Antibody Fv variants against Rho termination protein

The target is Rho termination protein from unclassified Acidobacteriota, possibly a single domain of it.

Target sequence: MEWKDLEKMTVLKLREEALKFPEIEGVHGKNKEQLMDELAKSLGIEKPHVHFAEKVVHTKSDLKHKIKELKTERENVLQAHDHKKLHDVRRQVHKLKHEIRKIEAKAAHS

Starting Fv, with each chain numbered sequentially: VH: QVQLVQSGAEVKKPGASVKVSCKASGYTFKRYFIHWVRQAPGQGLEWMGYINPYTGGAKYNEKFKGKATMTSDTSASTAYMELSSLRSDDTAVYYCARGPMLGPLGFDYWGQGTTVTVSS VL: DIVMTQSPSTLSASVGDRVTITCKASQSISKHLAWYQQKPGKAPKLLISDASTLQSGVPSRFSGSGSGTEFTLTISSLQPDDFATYFCQQGLKHPLTFGQGTKLEIK

The two are predicted to dock like this:
Amino acid sequence: MEWKDLEKMTVLKLREEALKFPEIEGVHGKNKEQLMDELAKSLGIEKPHVHFAEKVVHTKSDLKHKIKELKTERENVLQAHDHKKLHDVRRQVHKLKHEIRKIEAKAAHS
Amino acid sequence: QVQLVQSGAEVKKPGASVKVSCKASGYTFKRYFIHWVRQAPGQGLEWMGYINPYTGGAKYNEKFKGKATMTSDTSASTAYMELSSLRSDDTAVYYCARGPMLGPLGFDYWGQGTTVTVSS
Amino acid sequence: DIVMTQSPSTLSASVGDRVTITCKASQSISKHLAWYQQKPGKAPKLLISDASTLQSGVPSRFSGSGSGTEFTLTISSLQPDDFATYFCQQGLKHPLTFGQGTKLEIK
């Protein structure tokens, strides 16, 4: 029994399952994430861990470095007038900037 | 093979206590509830509650709160039910049964039953 | 408490008959219903879970149907081994409750 088994359930189904556990109170007032957390504790299922503090520092720094490299490549591609490559480089930069914003948002909620 | 083996029959006087055991084998004990069901002579089945062997948490039918105490010993793969302050109307066969923690209810394996007779 | 009411309480039938046992819940239990067979001196045996799901090793002549408040157990052609007491059980709300039982007797 794994975390994935809980993720596949609807909130209604999770509520029905949670009512089986005497240690879980206020079932009807809980959202899906709360119900999954409570059920995982009662079932002995490990929630996937993300070490945001340490991983954020390394991943954010790595992503910023990669963006710097891509910006250099973008300049070279512009000089060569390679429109297909330019589109690909811009897409990669956008994707990496989006990942940085996700990391910063999660760290702000810690 | 999944098997639940209960302790033997008991004869008790009113006011006594009894502790029925249910030893499980053939599966991961802490991954299933152990339910207790009673059946008085010539009567139907009555759900008493269950123990969660993983957390040690029990849930009782309110009718049996204060009468029954359900526990488990995970290292021995054994569930217990203690009945206190026995009365003649506690005379019944007591079953343990395995039930899933997730998904549809169904007690797929049962102990053989323990007859508890309370007489003066 | 959700009251489970079975009918009939006793049913007399012959080998080869088709029989139907009904179970009514005092409030909706969706599909959270199980059926058990019990022979004298023995523990109950799970036949059907989730109203209609047949347990492994249970003969295909047993079937279950229904949802909400009304459920049926059907035995399409009775065999000598089928004479027993049958119980339904709701699994939606605590306390879990059983029907009072239906005794299936040889005619």

All structures and binding outcomes described here are computed predictions, not measurements.

The first trial makes heavy N52->Q in CDR-H2. The starting design has no reliable pose, so the asparagine's contacts are unknown. Predicted affinity stays about level with the start. The variant cannot be placed reliably either, leaving no evidence of what the longer amide does, and the start remains the working design.

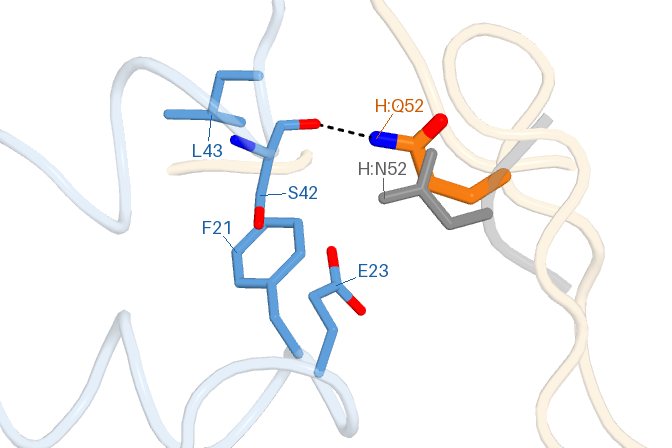
Heavy N52->Q, with the old side chain in gray, the new one in orange, and target F21, E23, S42 and L43 in blue. In every panel, a dashed line is a polar contact in that particular model; only those that persist from model to model count as bonds in the text.

The second trial makes heavy Y54->N in the same loop, replacing a tyrosine whose contacts are likewise unknown. Judged against the working design, the variant's predicted hold on the target is firmer. A pose now emerges in which heavy N54 hydrogen-bonds to the backbone of target K41 and S42, near the end of a helix. Removing the bulky ring may let the loop settle there. The mutation is carried forward.

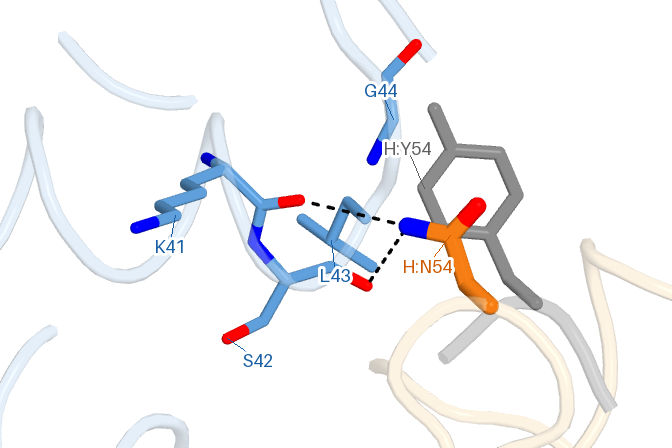
Heavy Y54->N with target K41, S42, L43 and G44.

The third trial combines heavy T55->R + light H94->F. The threonine, in CDR-H2, hydrogen-bonds to target E23 and rests against E23 and S42, while the histidine, in CDR-L3, only grazes target L19 and K20. The pair counts as a loss for predicted binding and is set aside. The arginine forms a salt bridge with target E38 and the phenylalanine meets target K20, but the threonine's hydrogen bond is gone, as is one from heavy K59 to the target L19 backbone. The new contacts may not repay these losses, though neither mutation can be blamed alone.

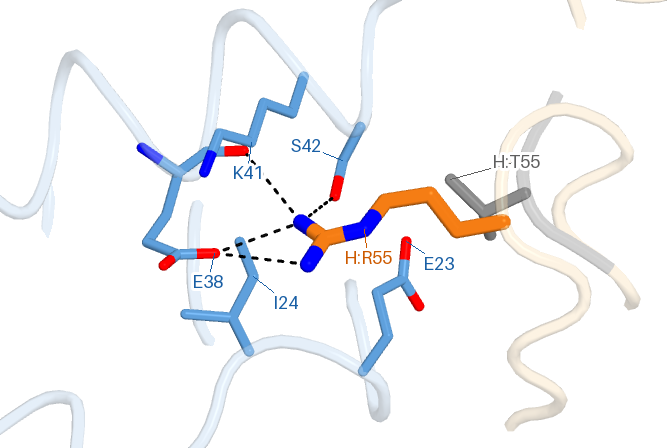
Heavy T55->R with target E23, E38, K41 and S42.

The fourth trial makes heavy G57->N, at a CDR-H2 glycine that brushes target P22 and E23. This binder is predicted to hold the target more loosely. No dependable pose remains, but the loop may need the small size or backbone freedom of glycine, which is kept.

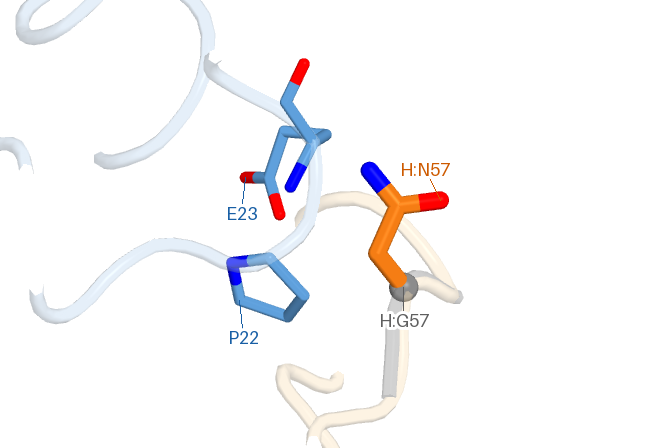
Heavy G57->N laid onto the working design's pose, with target P22 and E23.

The fifth trial makes heavy K59->F. This CDR-H2 lysine donates a hydrogen bond to the backbone of target L19 and lies against target P22. The variant is expected to lose a great deal of affinity, and it cannot be placed with confidence. A phenyl ring has no donor to offer a backbone carbonyl, which plausibly accounts for the loss.

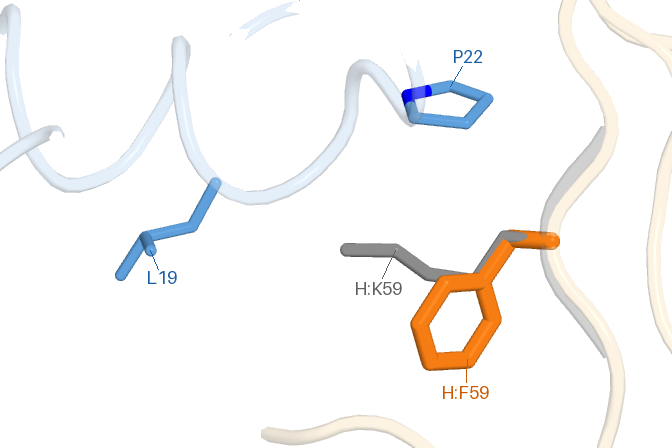
Heavy K59->F laid onto the working design's pose, with target L19 and P22.

The sixth trial combines heavy G57->R + heavy L102->K. The glycine lightly touches target P22 and E23, and the leucine, in CDR-H3, nestles among target M1, M9, E17 and L43. Given these mutations, binding is expected to be greatly diminished. There is no trustworthy pose to inspect. A charge in the leucine's largely nonpolar site could be costly, as could crowding at heavy position 57, and the trial does not separate the two.

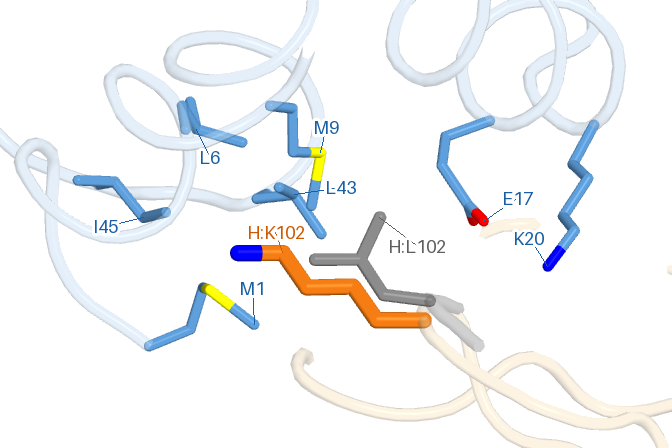
Heavy L102->K laid onto the working design's pose, with target residues including M1, M9, E17 and L43.

The seventh trial makes heavy P53->L, at a CDR-H2 proline with no persistent target contact. Predicted affinity falls far below that of the working design, and the pose becomes uncertain. Direct contacts do not explain this. Proline restricts the backbone, so it may hold the neighboring heavy N52 and N54 in position for their hydrogen bonds.

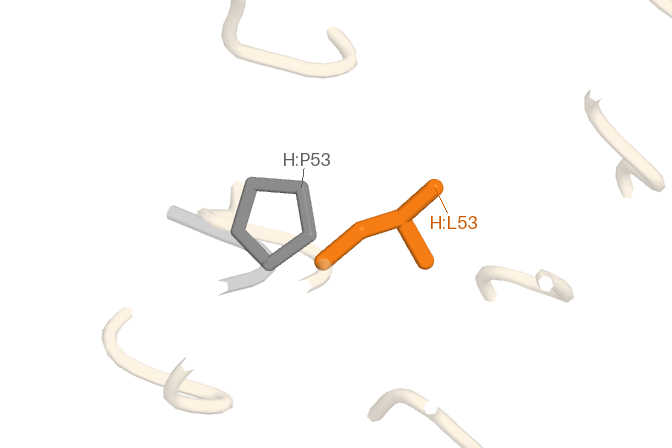
Heavy P53->L laid onto the working design's pose, with no target residue near enough to draw.

The eighth trial makes heavy N54->L, replacing the amide that bonds to the backbone of target K41 and S42. Compared with the working design, the modelled hold is neither appreciably firmer nor looser. The leucine leans on target L43, heavy R31 gains a hydrogen bond to the target G44 backbone, and heavy T55 loses its packing against target S42. The asparagine's bonds thus appear replaceable, and its advantage over tyrosine may owe more to size than polarity. The working design keeps asparagine.

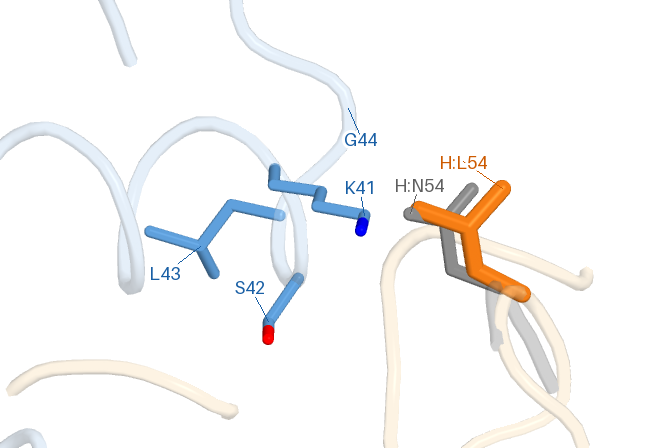
Heavy N54->L with target K41, S42, L43 and G44.

The ninth trial makes heavy Y50->D. This CDR-H2 tyrosine hydrogen-bonds to the backbone of target K20 and lies across K20 and P22. The mutation rates as a setback for predicted binding, and it leaves no reliable pose. Aspartate is much shorter and normally cannot donate a hydrogen bond, so it probably fills neither role.

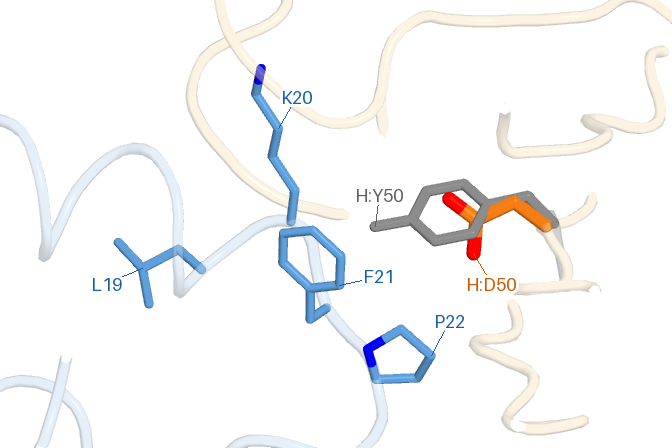
Heavy Y50->D with target L19, K20, F21 and P22.

The tenth trial combines heavy N52->K + heavy N54->D. The first asparagine hydrogen-bonds to target E23 and the S42 backbone, and the second to the backbone of target K41 and S42. In the prediction, this variant binds far more loosely and finds no dependable placement. Lysine may be too long for the compact network, and aspartate may be repelled by carbonyls at the helix end, but their separate effects are unknown.

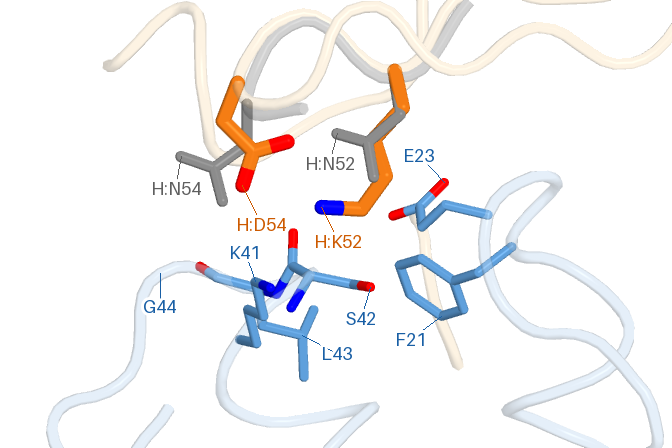
Heavy N52->K + heavy N54->D laid onto the working design's pose, with target residues including E23, K41 and S42.

The eleventh trial makes heavy R31->E, reversing the charge of a CDR-H1 residue in marginal contact with target M1. The variant is predicted to lose affinity. The glutamate finds no lasting partner, and so small a contact change explains little. A negative charge may simply suit this region less well, and the arginine stays.

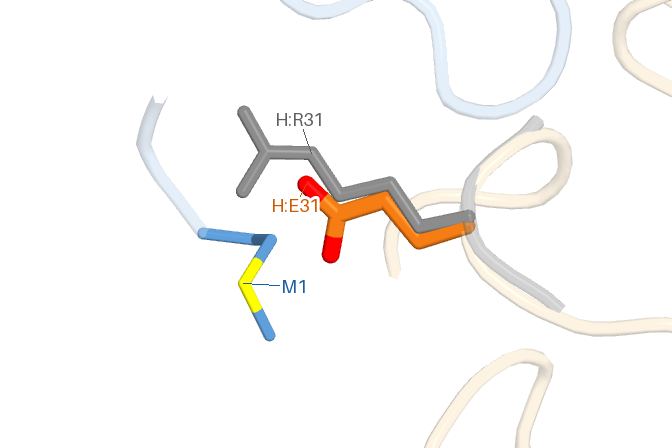
Heavy R31->E with target M1.

The twelfth trial makes heavy G106->S, at a CDR-H3 glycine that has no regular contact with the target. With this mutation, the expectation is improved binding. The serine has no steady partner on the target either, but the heavy M101 backbone now hydrogen-bonds to target K20, heavy L105 packs against that lysine, and heavy R31 bonds to the target G44 backbone. Heavy Y50 gives up its packing against target K20 and P22. Serine may act indirectly by favoring a better-fitting loop shape, and it joins the working design.

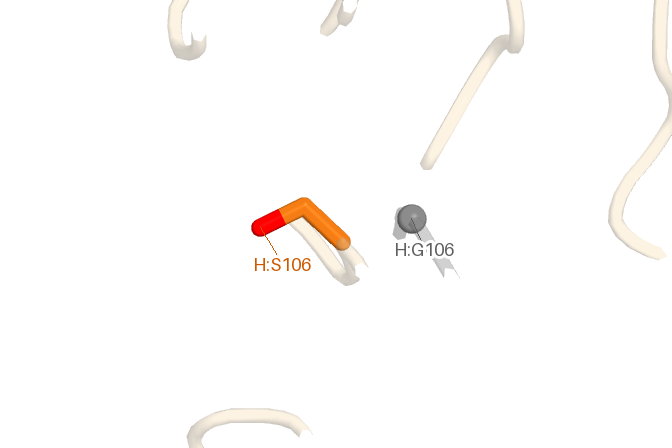
Heavy G106->S, with no target residue near enough to draw.

The thirteenth trial combines heavy G99->S + light L92->T, in CDR-H3 and CDR-L3, where neither original residue consistently touches the target. Computed affinity improves over the working design. The new residues also make no steady contact, although light H94 now rests against target K20. An adjustment of the loops is a plausible cause, but neither mutation can take the credit alone. Both are carried forward.

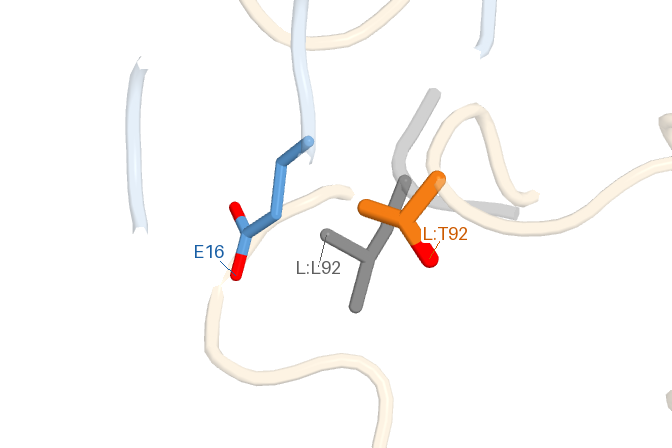
Light L92->T with target E16.

The fourteenth trial makes heavy G103->H, at a CDR-H3 glycine whose backbone hydrogen-bonds to target E17 and K20. Set against the working design, the predicted hold is much looser. Histidine keeps neither bond. Heavy Y50 and N52 gain some packing, but heavy R31 and N54 lose their bonds to target G44 and K41, respectively. The side chain probably prevents the loop's close approach and shifts the wider interface.

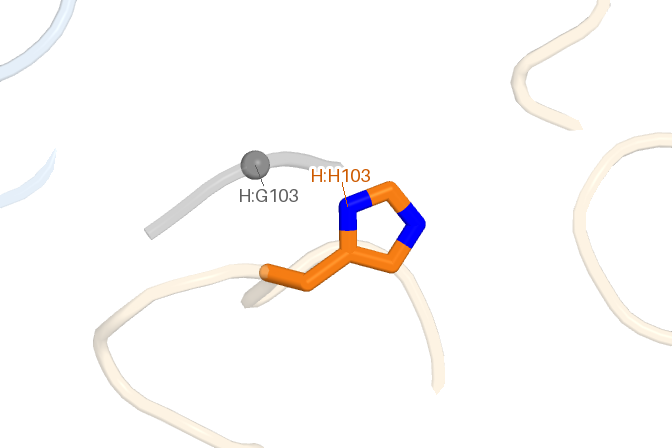
Heavy G103->H, with the working design laid onto the variant's pose and no target residue near enough to draw.

The fifteenth trial makes heavy K59->W, at the lysine that still bonds to the target L19 backbone. This counts as a large loss for predicted binding, and no reliable pose survives. Tryptophan has a donor, but on a rigid, bulky ring. Together with the phenylalanine result, this suggests that the site needs lysine's flexible reach, its charge, or both.

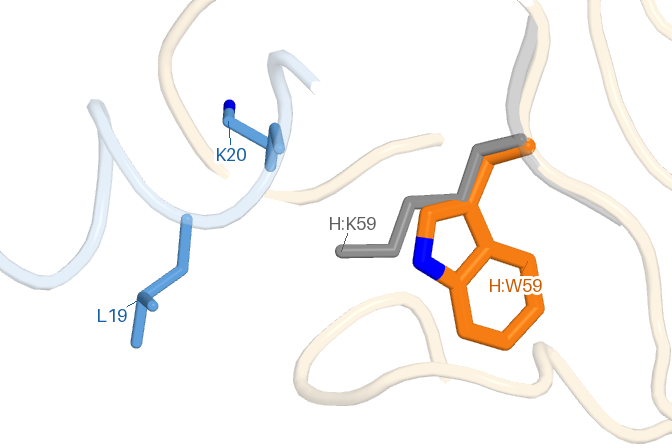
Heavy K59->W laid onto the working design's pose, with target L19 and K20.

The best design in the series carries heavy Y54->N + heavy G99->S + heavy G106->S + light L92->T. Its predicted binding is far better than that of the start, and its interface is modelled with moderate confidence.

Final sequence: VH: QVQLVQSGAEVKKPGASVKVSCKASGYTFKRYFIHWVRQAPGQGLEWMGYINPNTGGAKYNEKFKGKATMTSDTSASTAYMELSSLRSDDTAVYYCARSPMLGPLSFDYWGQGTTVTVSS VL: DIVMTQSPSTLSASVGDRVTITCKASQSISKHLAWYQQKPGKAPKLLISDASTLQSGVPSRFSGSGSGTEFTLTISSLQPDDFATYFCQQGTKHPLTFGQGTKLEIK

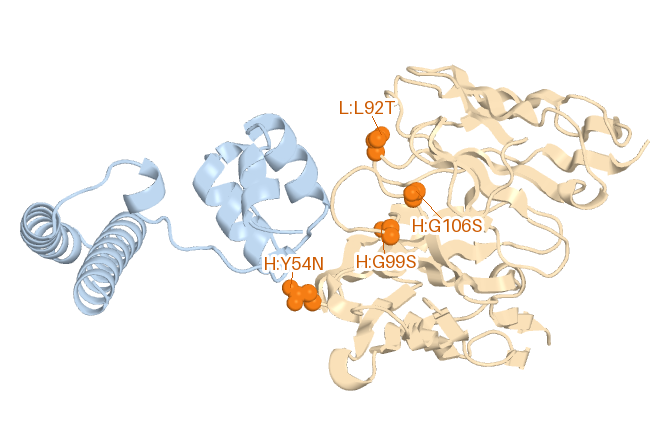
The whole final complex, with the target in pale blue, the binder in pale orange, and side chains that differ from the start as orange spheres.

The predictions favor a binder that uses its heavy chain to meet the exposed backbone around two target helix ends. Heavy Y50 and K59 supply donors to target K20 and L19, while heavy R31, N52 and N54 bond to the stretch from target K41 to G44. The short polar side chains of heavy N52 and T55 also engage target E23. Nonpolar packing comes from heavy F33 and M101 on target F21, and from heavy L102 among target M1, M9 and L43, with heavy L105 and light H94 against target K20.

Loop shape appears to matter too. The predictions favor proline at heavy 53, glycine at heavy 57 and 103, serine at heavy 106, and heavy S99 with light T92 as a pair. Heavy 54 accepts asparagine or leucine in preference to tyrosine. They disfavor aromatic rings at heavy 59 and acidic residues at heavy 31 and 50. New charges at heavy 52, 54, 55, 57 and 102 also look unpromising, although that evidence comes only from paired mutations.